# An antibody Fv against a DUF4286 protein

The target is a DUF4286 domain-containing protein from Bacteroidota. Its binding site spans several strands, the neighboring loops and a helical flank.

Target sequence: MIIYNVTVKVESDIADEWVSWMKKEHMPDLMTTGLFTDSRLCRLLEQDELEGRTYVAQYFCNSIDDYNRYISDHAQGMRDKGFARFGNKFIAFRTIMEIE

Starting Fv: VH: DVQLQESGPSLVKPSQTLSLTCSVTGDSVRIHFWSWIRKFPGNRLEYMGYVLSKRVTFYNPSLKSRISITRDTSKNQYYLDLNSVTTEDTATYYCANDQLSYWGQGTLVTVSA VL: DIVLTQSPATLSVTPGNSVSLSCRASQSVLDELHWYQQKSHESPRLLIKFASTLESGIPSRFSGSGSGTDFTLSINSVETEDFGMYFCQQGFMLPLTFGGGTKLEIK

All structures and binding effects described here are computed, and none has been measured. Numbering is sequential along each chain, and antibody residues are marked heavy or light. Each variant is made from the best design so far, called the reference, and its swaps carry forward only if it becomes the new reference.

## The strands and their flanks

The first variant swaps D to P at heavy position 98, in CDR-H3, where the aspartate rests against target I91. Computed binding is essentially unchanged. Proline only grazes I91, suggesting that the aspartate's contact contributes little.

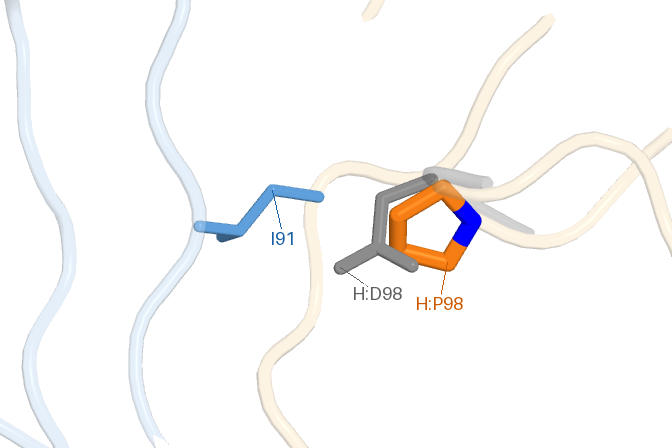
The swap of D to P at heavy position 98 beside target I91, with the old side chain gray, the new one orange and the target residue blue. Each close-up shows one of several predicted models, with close polar atoms joined by dashes; a bond that most other predictions lack is treated as absent in the text.

Heavy S53, in CDR-H2, hydrogen bonds to target Q47. With S to N at position 53, predicted affinity stays about level. Asparagine also bonds to Q47, so either small polar side chain seems to serve.

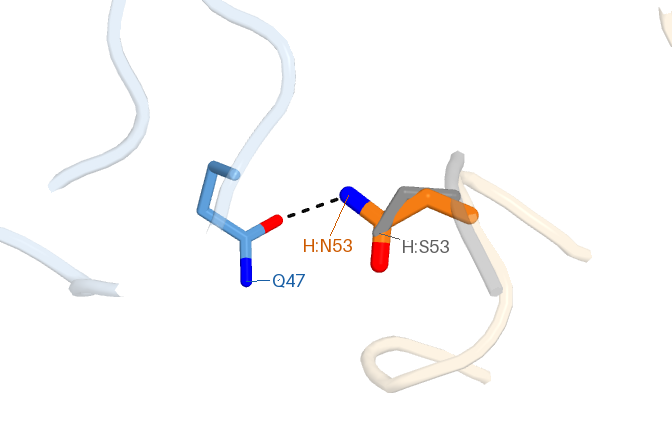
S to N at heavy position 53, with target Q47.

Two swaps come together next: F to L at heavy position 33, which contacts target K9, I91 and F93, and L to I at light position 30, which contacts target I71, A75 and Q76. The pair ties with the reference by the score. Heavy L33 retains only F93, and light I30 loses I71. Some of this packing may be dispensable, though neither swap is tested alone.

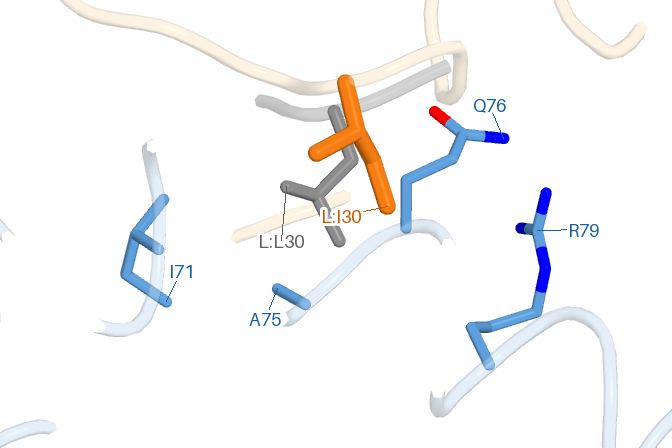
L to I at light position 30, with target I71, A75, Q76 and R79.

Back in CDR-H3, the swap is Q to R at heavy position 99, where glutamine scarcely reaches target I91. It is predicted to improve binding, and this variant becomes the reference. Arginine lies against I91 and hydrogen bonds to the backbone of target N88. Its long stem probably supplies packing while carrying hydrogen bond donors out to the backbone.

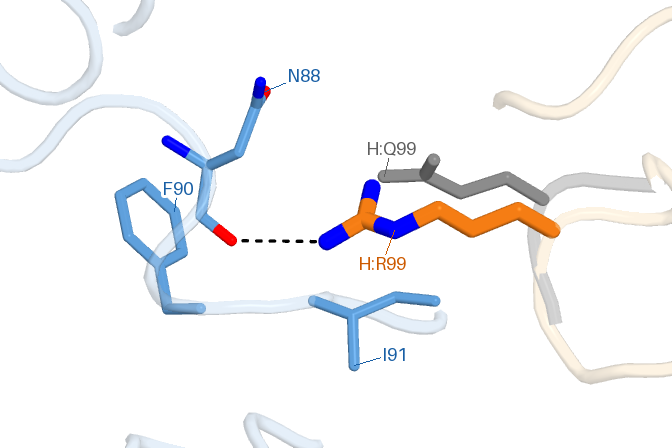
Q to R at heavy position 99, with target N88, F90 and I91.

## Around target K9, Q47 and E51

In this reference, heavy I31 of CDR-H1 touches target E51 and makes a backbone hydrogen bond to target K9. Swapping I to S at position 31 is expected to enhance affinity, and serine joins the reference. Both contacts persist, while heavy R99 gains a hydrogen bond to the backbone of target F90. A small polar residue may suit these charged neighbors better than a branched hydrocarbon.

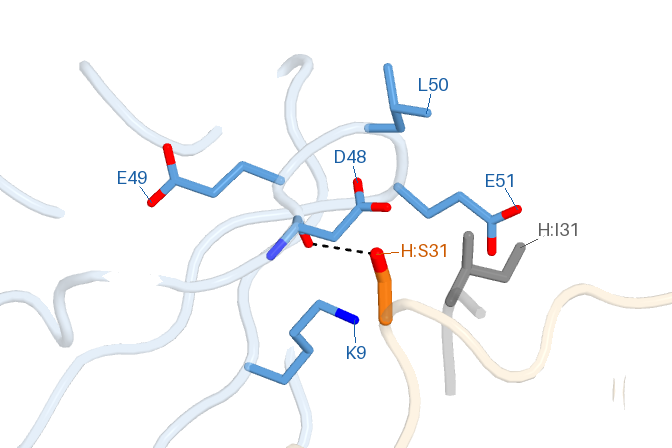
I to S at heavy position 31, with target K9 and the stretch from D48 to E51.

The next variant swaps S to L at heavy position 53, the hydrogen bond partner of target Q47. Computed binding goes down. Leucine leans on Q47 but cannot bond to it, and light L94 loses its packing against target R94. Since asparagine is tolerated here, the missing hydrogen bond is the likely cost.

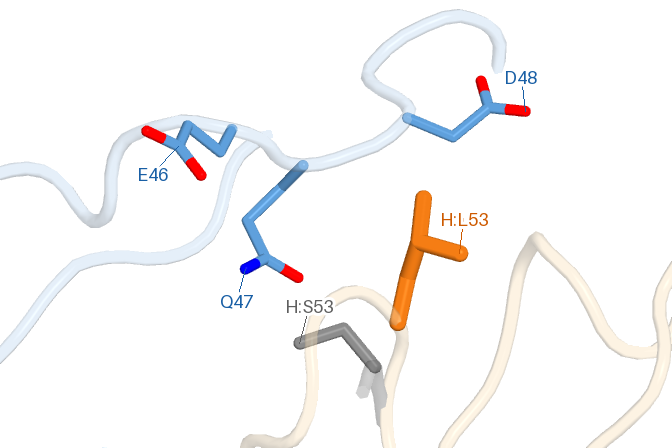
S to L at heavy position 53, with target E46, Q47 and D48.

Heavy V56 sits against target L44, while light L96 just brushes target F93. Combining V to G at heavy position 56 with L to Y at light position 96 is predicted to destabilize the complex. Tyrosine packs against F93, but glycine gives up L44, and among several shifts elsewhere heavy R99 loses its bond to target F90. Removing the valine's hydrophobic contact could be responsible, but the effects cannot be separated.

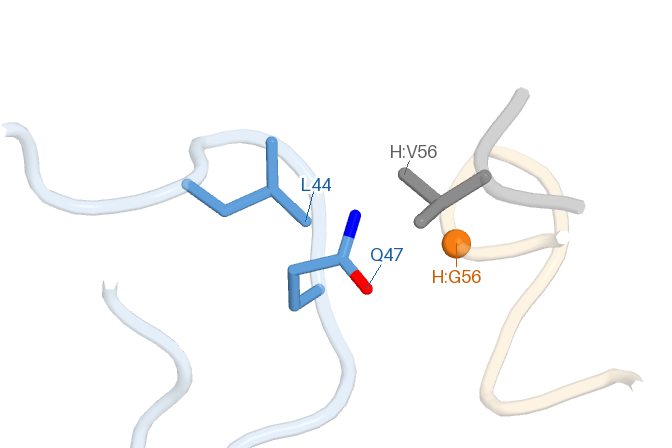
V to G at heavy position 56, with target L44 and Q47.

Another pair is S to A at heavy position 31, which contacts target K9 and E51, and D to N at heavy position 98, which contacts target I91. This variant is inferior by the score. Both new residues keep those contacts, which leaves the result unexplained. Losing the hydroxyl or the negative charge might matter.

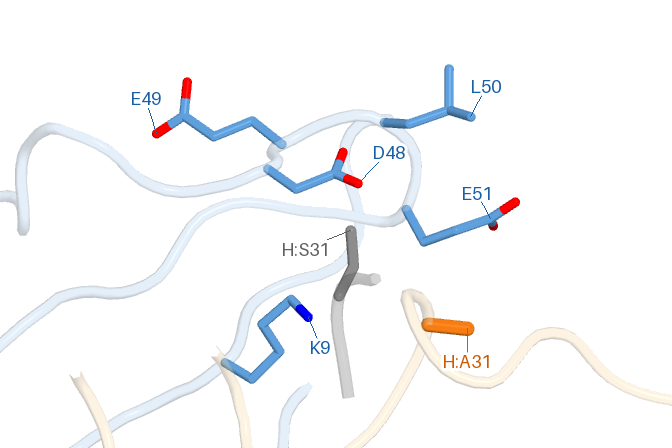
S to A at heavy position 31, with target K9 and the stretch from D48 to E51.

## Across the strands, from target T54 to I96

Heavy R99 bonds to the backbone of target N88 and F90 and lies against I91. Changing R to S at position 99 is expected to reduce affinity. Serine makes neither bond and hardly meets I91, presumably because it is too short.

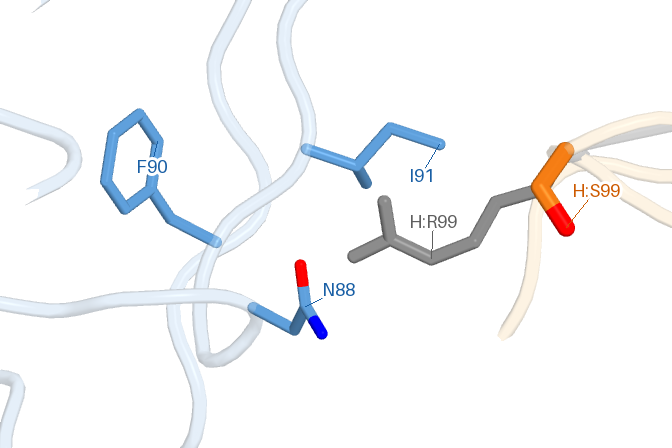
R to S at heavy position 99, with target N88, F90 and I91.

The following variant combines L to S at heavy position 52, which rests on target T54, with G to R at light position 91, which only skims target R94. Together they are predicted to impair binding. Serine loses T54, and arginine gains no firm contact. Lost packing or a positive charge near R94 could each contribute.

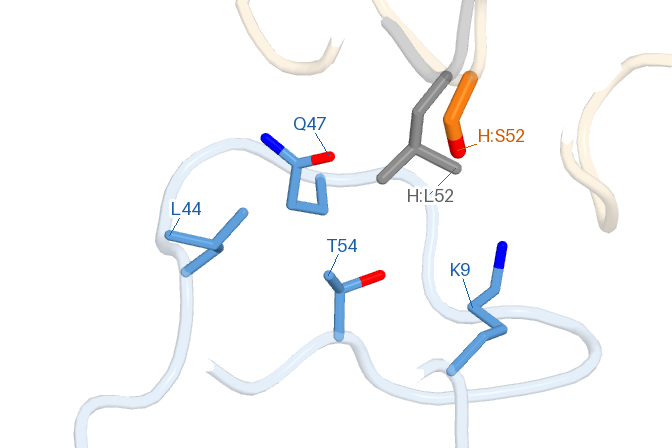
L to S at heavy position 52, with target K9, L44, Q47 and T54.

Next comes R to L at heavy position 99, replacing the side chain that engages target N88, F90 and I91. Computed binding falls. Leucine finds no lasting contact with the target, suggesting that hydrophobic bulk cannot substitute for arginine's reach and donors.

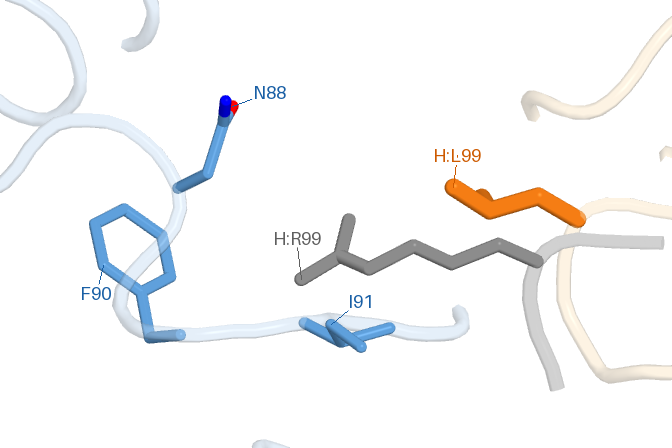
R to L at heavy position 99, with target N88, F90 and I91.

Light M93, in CDR-L3, lies along target R94, T95 and I96. Swapping M to Y at position 93 is predicted to destabilize the complex. Tyrosine keeps I96 and both touches and hydrogen bonds to target Y67, but leaves R94 and T95. Neighboring light L94 also stops packing against R94. Flexible methionine probably follows this strand better than a rigid ring can.

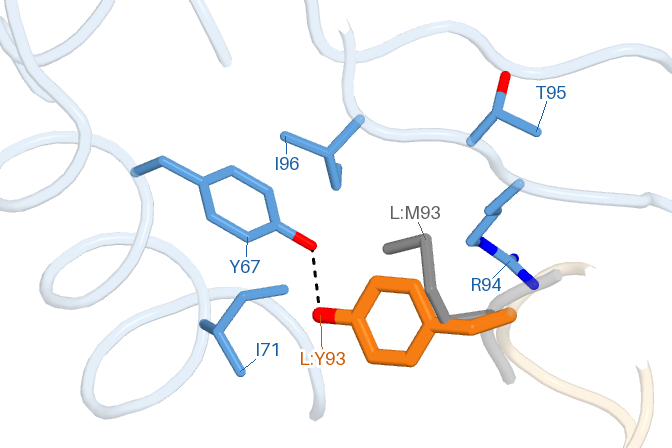
M to Y at light position 93, with target Y67, I71, R94, T95 and I96.

In CDR-H2, the swap is V to F at heavy position 56, where valine contacts target L44. The variant is superior by the score and becomes the reference. Phenylalanine keeps L44 and also reaches target T7, while light E32 gains packing against target R79. The larger ring likely helps by spanning loop and strand.

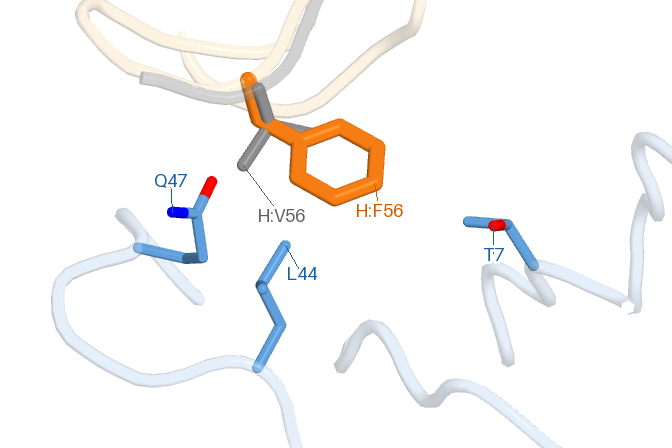
V to F at heavy position 56, with target T7, L44 and Q47.

## The charges at target K9 and R79

One variant lengthens two acidic side chains: D to E at heavy position 98 and D to E at light position 31. Heavy D98 touches target I91. Light D31 makes a backbone hydrogen bond to target Q76 and a salt bridge to R79, close to the like charge of target D80. The pair is expected to enhance affinity, and both swaps enter the reference.

Heavy E98 keeps I91 and adds a salt bridge to target K9, which also gains a hydrogen bond from heavy H32. Light E31 keeps its salt bridge and stays near D80, but loses the Q76 bond. Light E32 and F50 no longer pack against target R79, and light E32 loses its salt bridge to target R94. The added reach toward K9 is a plausible source of the gain, although no variant isolates it.

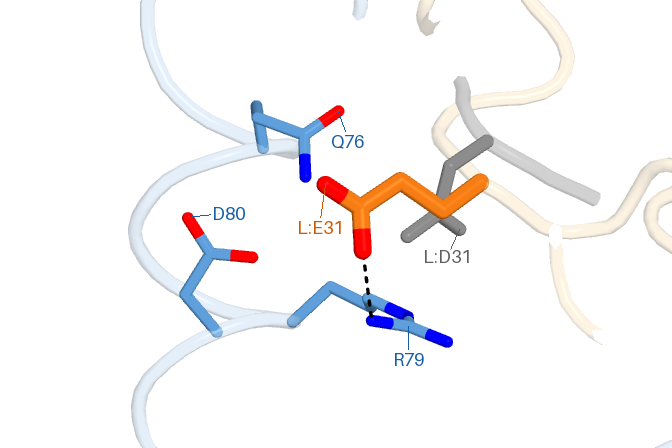
D to E at light position 31, with target Q76, R79 and D80.

## The heavy CDRs and the target's loops

On this reference, R to L at heavy position 99 is tried again, with arginine still contacting target N88, F90 and I91. Computed binding goes down sharply. Leucine does contact I91 this time, but both backbone hydrogen bonds are gone, which points to those bonds as arginine's main contribution.

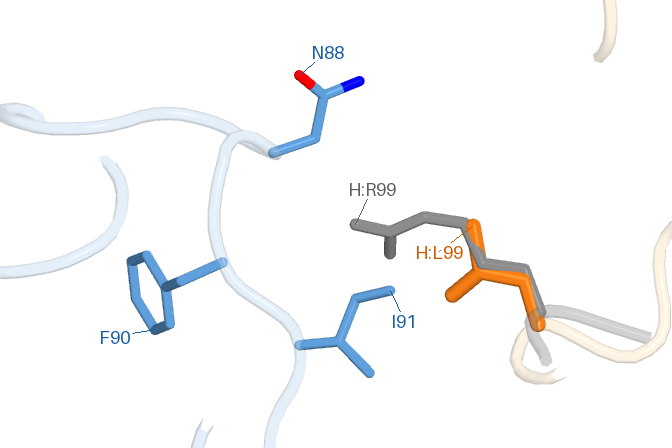
R to L at heavy position 99, beside target N88, F90 and I91.

Heavy F56 spans target T7 and L44. Replacing it, F to L at position 56, is predicted to impair binding. Leucine holds only L44, as valine does, supporting the idea that the ring's reach to T7 matters.

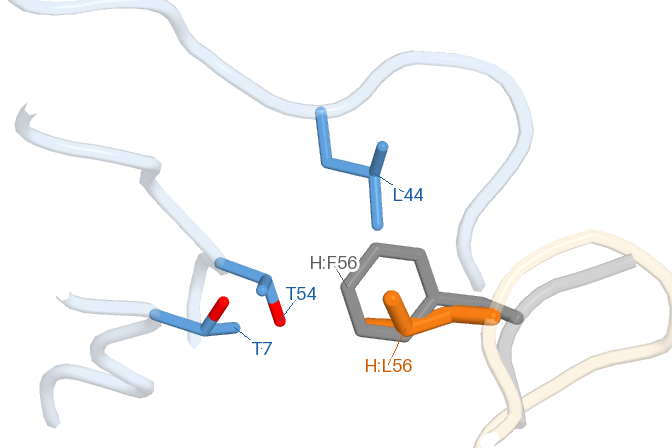
F to L at heavy position 56, with target T7, L44 and T54.

In CDR-H1, heavy R30 rests against target D48 and forms a salt bridge with it. The swap of R to P at position 30 is expected to reduce affinity. Proline still touches D48 but cannot pair with its charge, and heavy H32 loses contact with target E51. The lost salt bridge is a likely cause, perhaps along with proline's constraint on the loop.

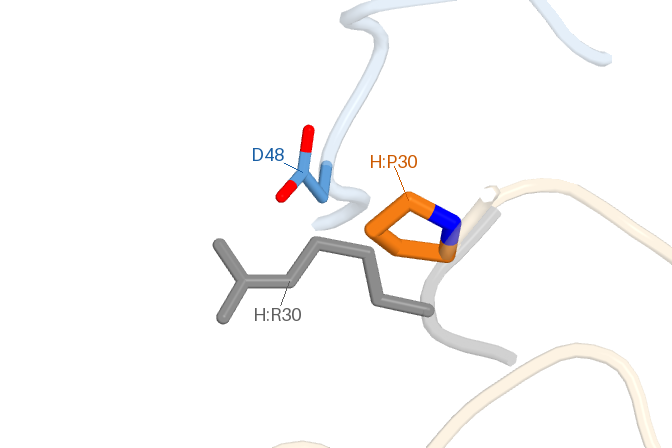
R to P at heavy position 30, with target D48.

## The whole interface

The best design carries I to S at heavy position 31, V to F at heavy 56, D to E at heavy 98, Q to R at heavy 99 and D to E at light 31. It is far superior to the start by the score, and its interface is predicted with confidence.

Final Fv: VH: DVQLQESGPSLVKPSQTLSLTCSVTGDSVRSHFWSWIRKFPGNRLEYMGYVLSKRFTFYNPSLKSRISITRDTSKNQYYLDLNSVTTEDTATYYCANERLSYWGQGTLVTVSA VL: DIVLTQSPATLSVTPGNSVSLSCRASQSVLEELHWYQQKSHESPRLLIKFASTLESGIPSRFSGSGSGTDFTLSINSVETEDFGMYFCQQGFMLPLTFGGGTKLEIK

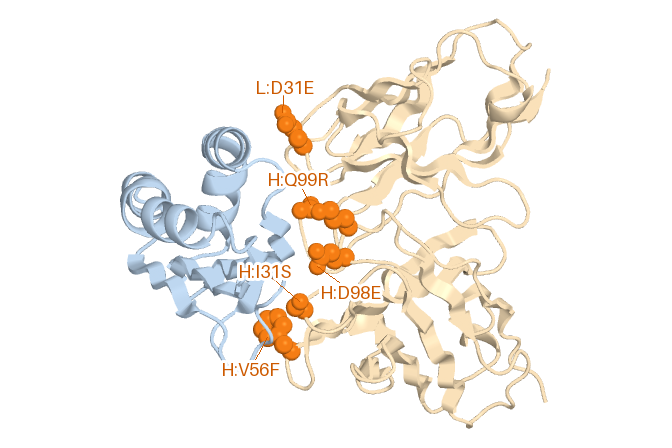
The final complex, with the target pale blue, the antibody pale orange and the side chains that differ from the start as orange spheres.

The predictions most clearly favor arginine at heavy 99, bonding to the backbone of target N88 and F90, and phenylalanine at heavy 56, covering target T7 and L44. They also favor small polar residues at heavy 31 and 53, arginine at heavy 30 opposite target D48, and flexible methionine at light 93. Glutamates at heavy 98 and light 31, facing target K9 and R79, are favored as a pair. Around these, heavy F33, Y50 and L52 and light F92 and L94 supply hydrophobic packing over the strands.

The same predictions argue against short or purely hydrophobic side chains at heavy 99, leucine at heavy 53, smaller residues at heavy 56, proline at heavy 30 and tyrosine at light 93. Overall, they favor side chains that reach an additional partner while preserving the heavy chain's hydrogen bonds and salt bridges.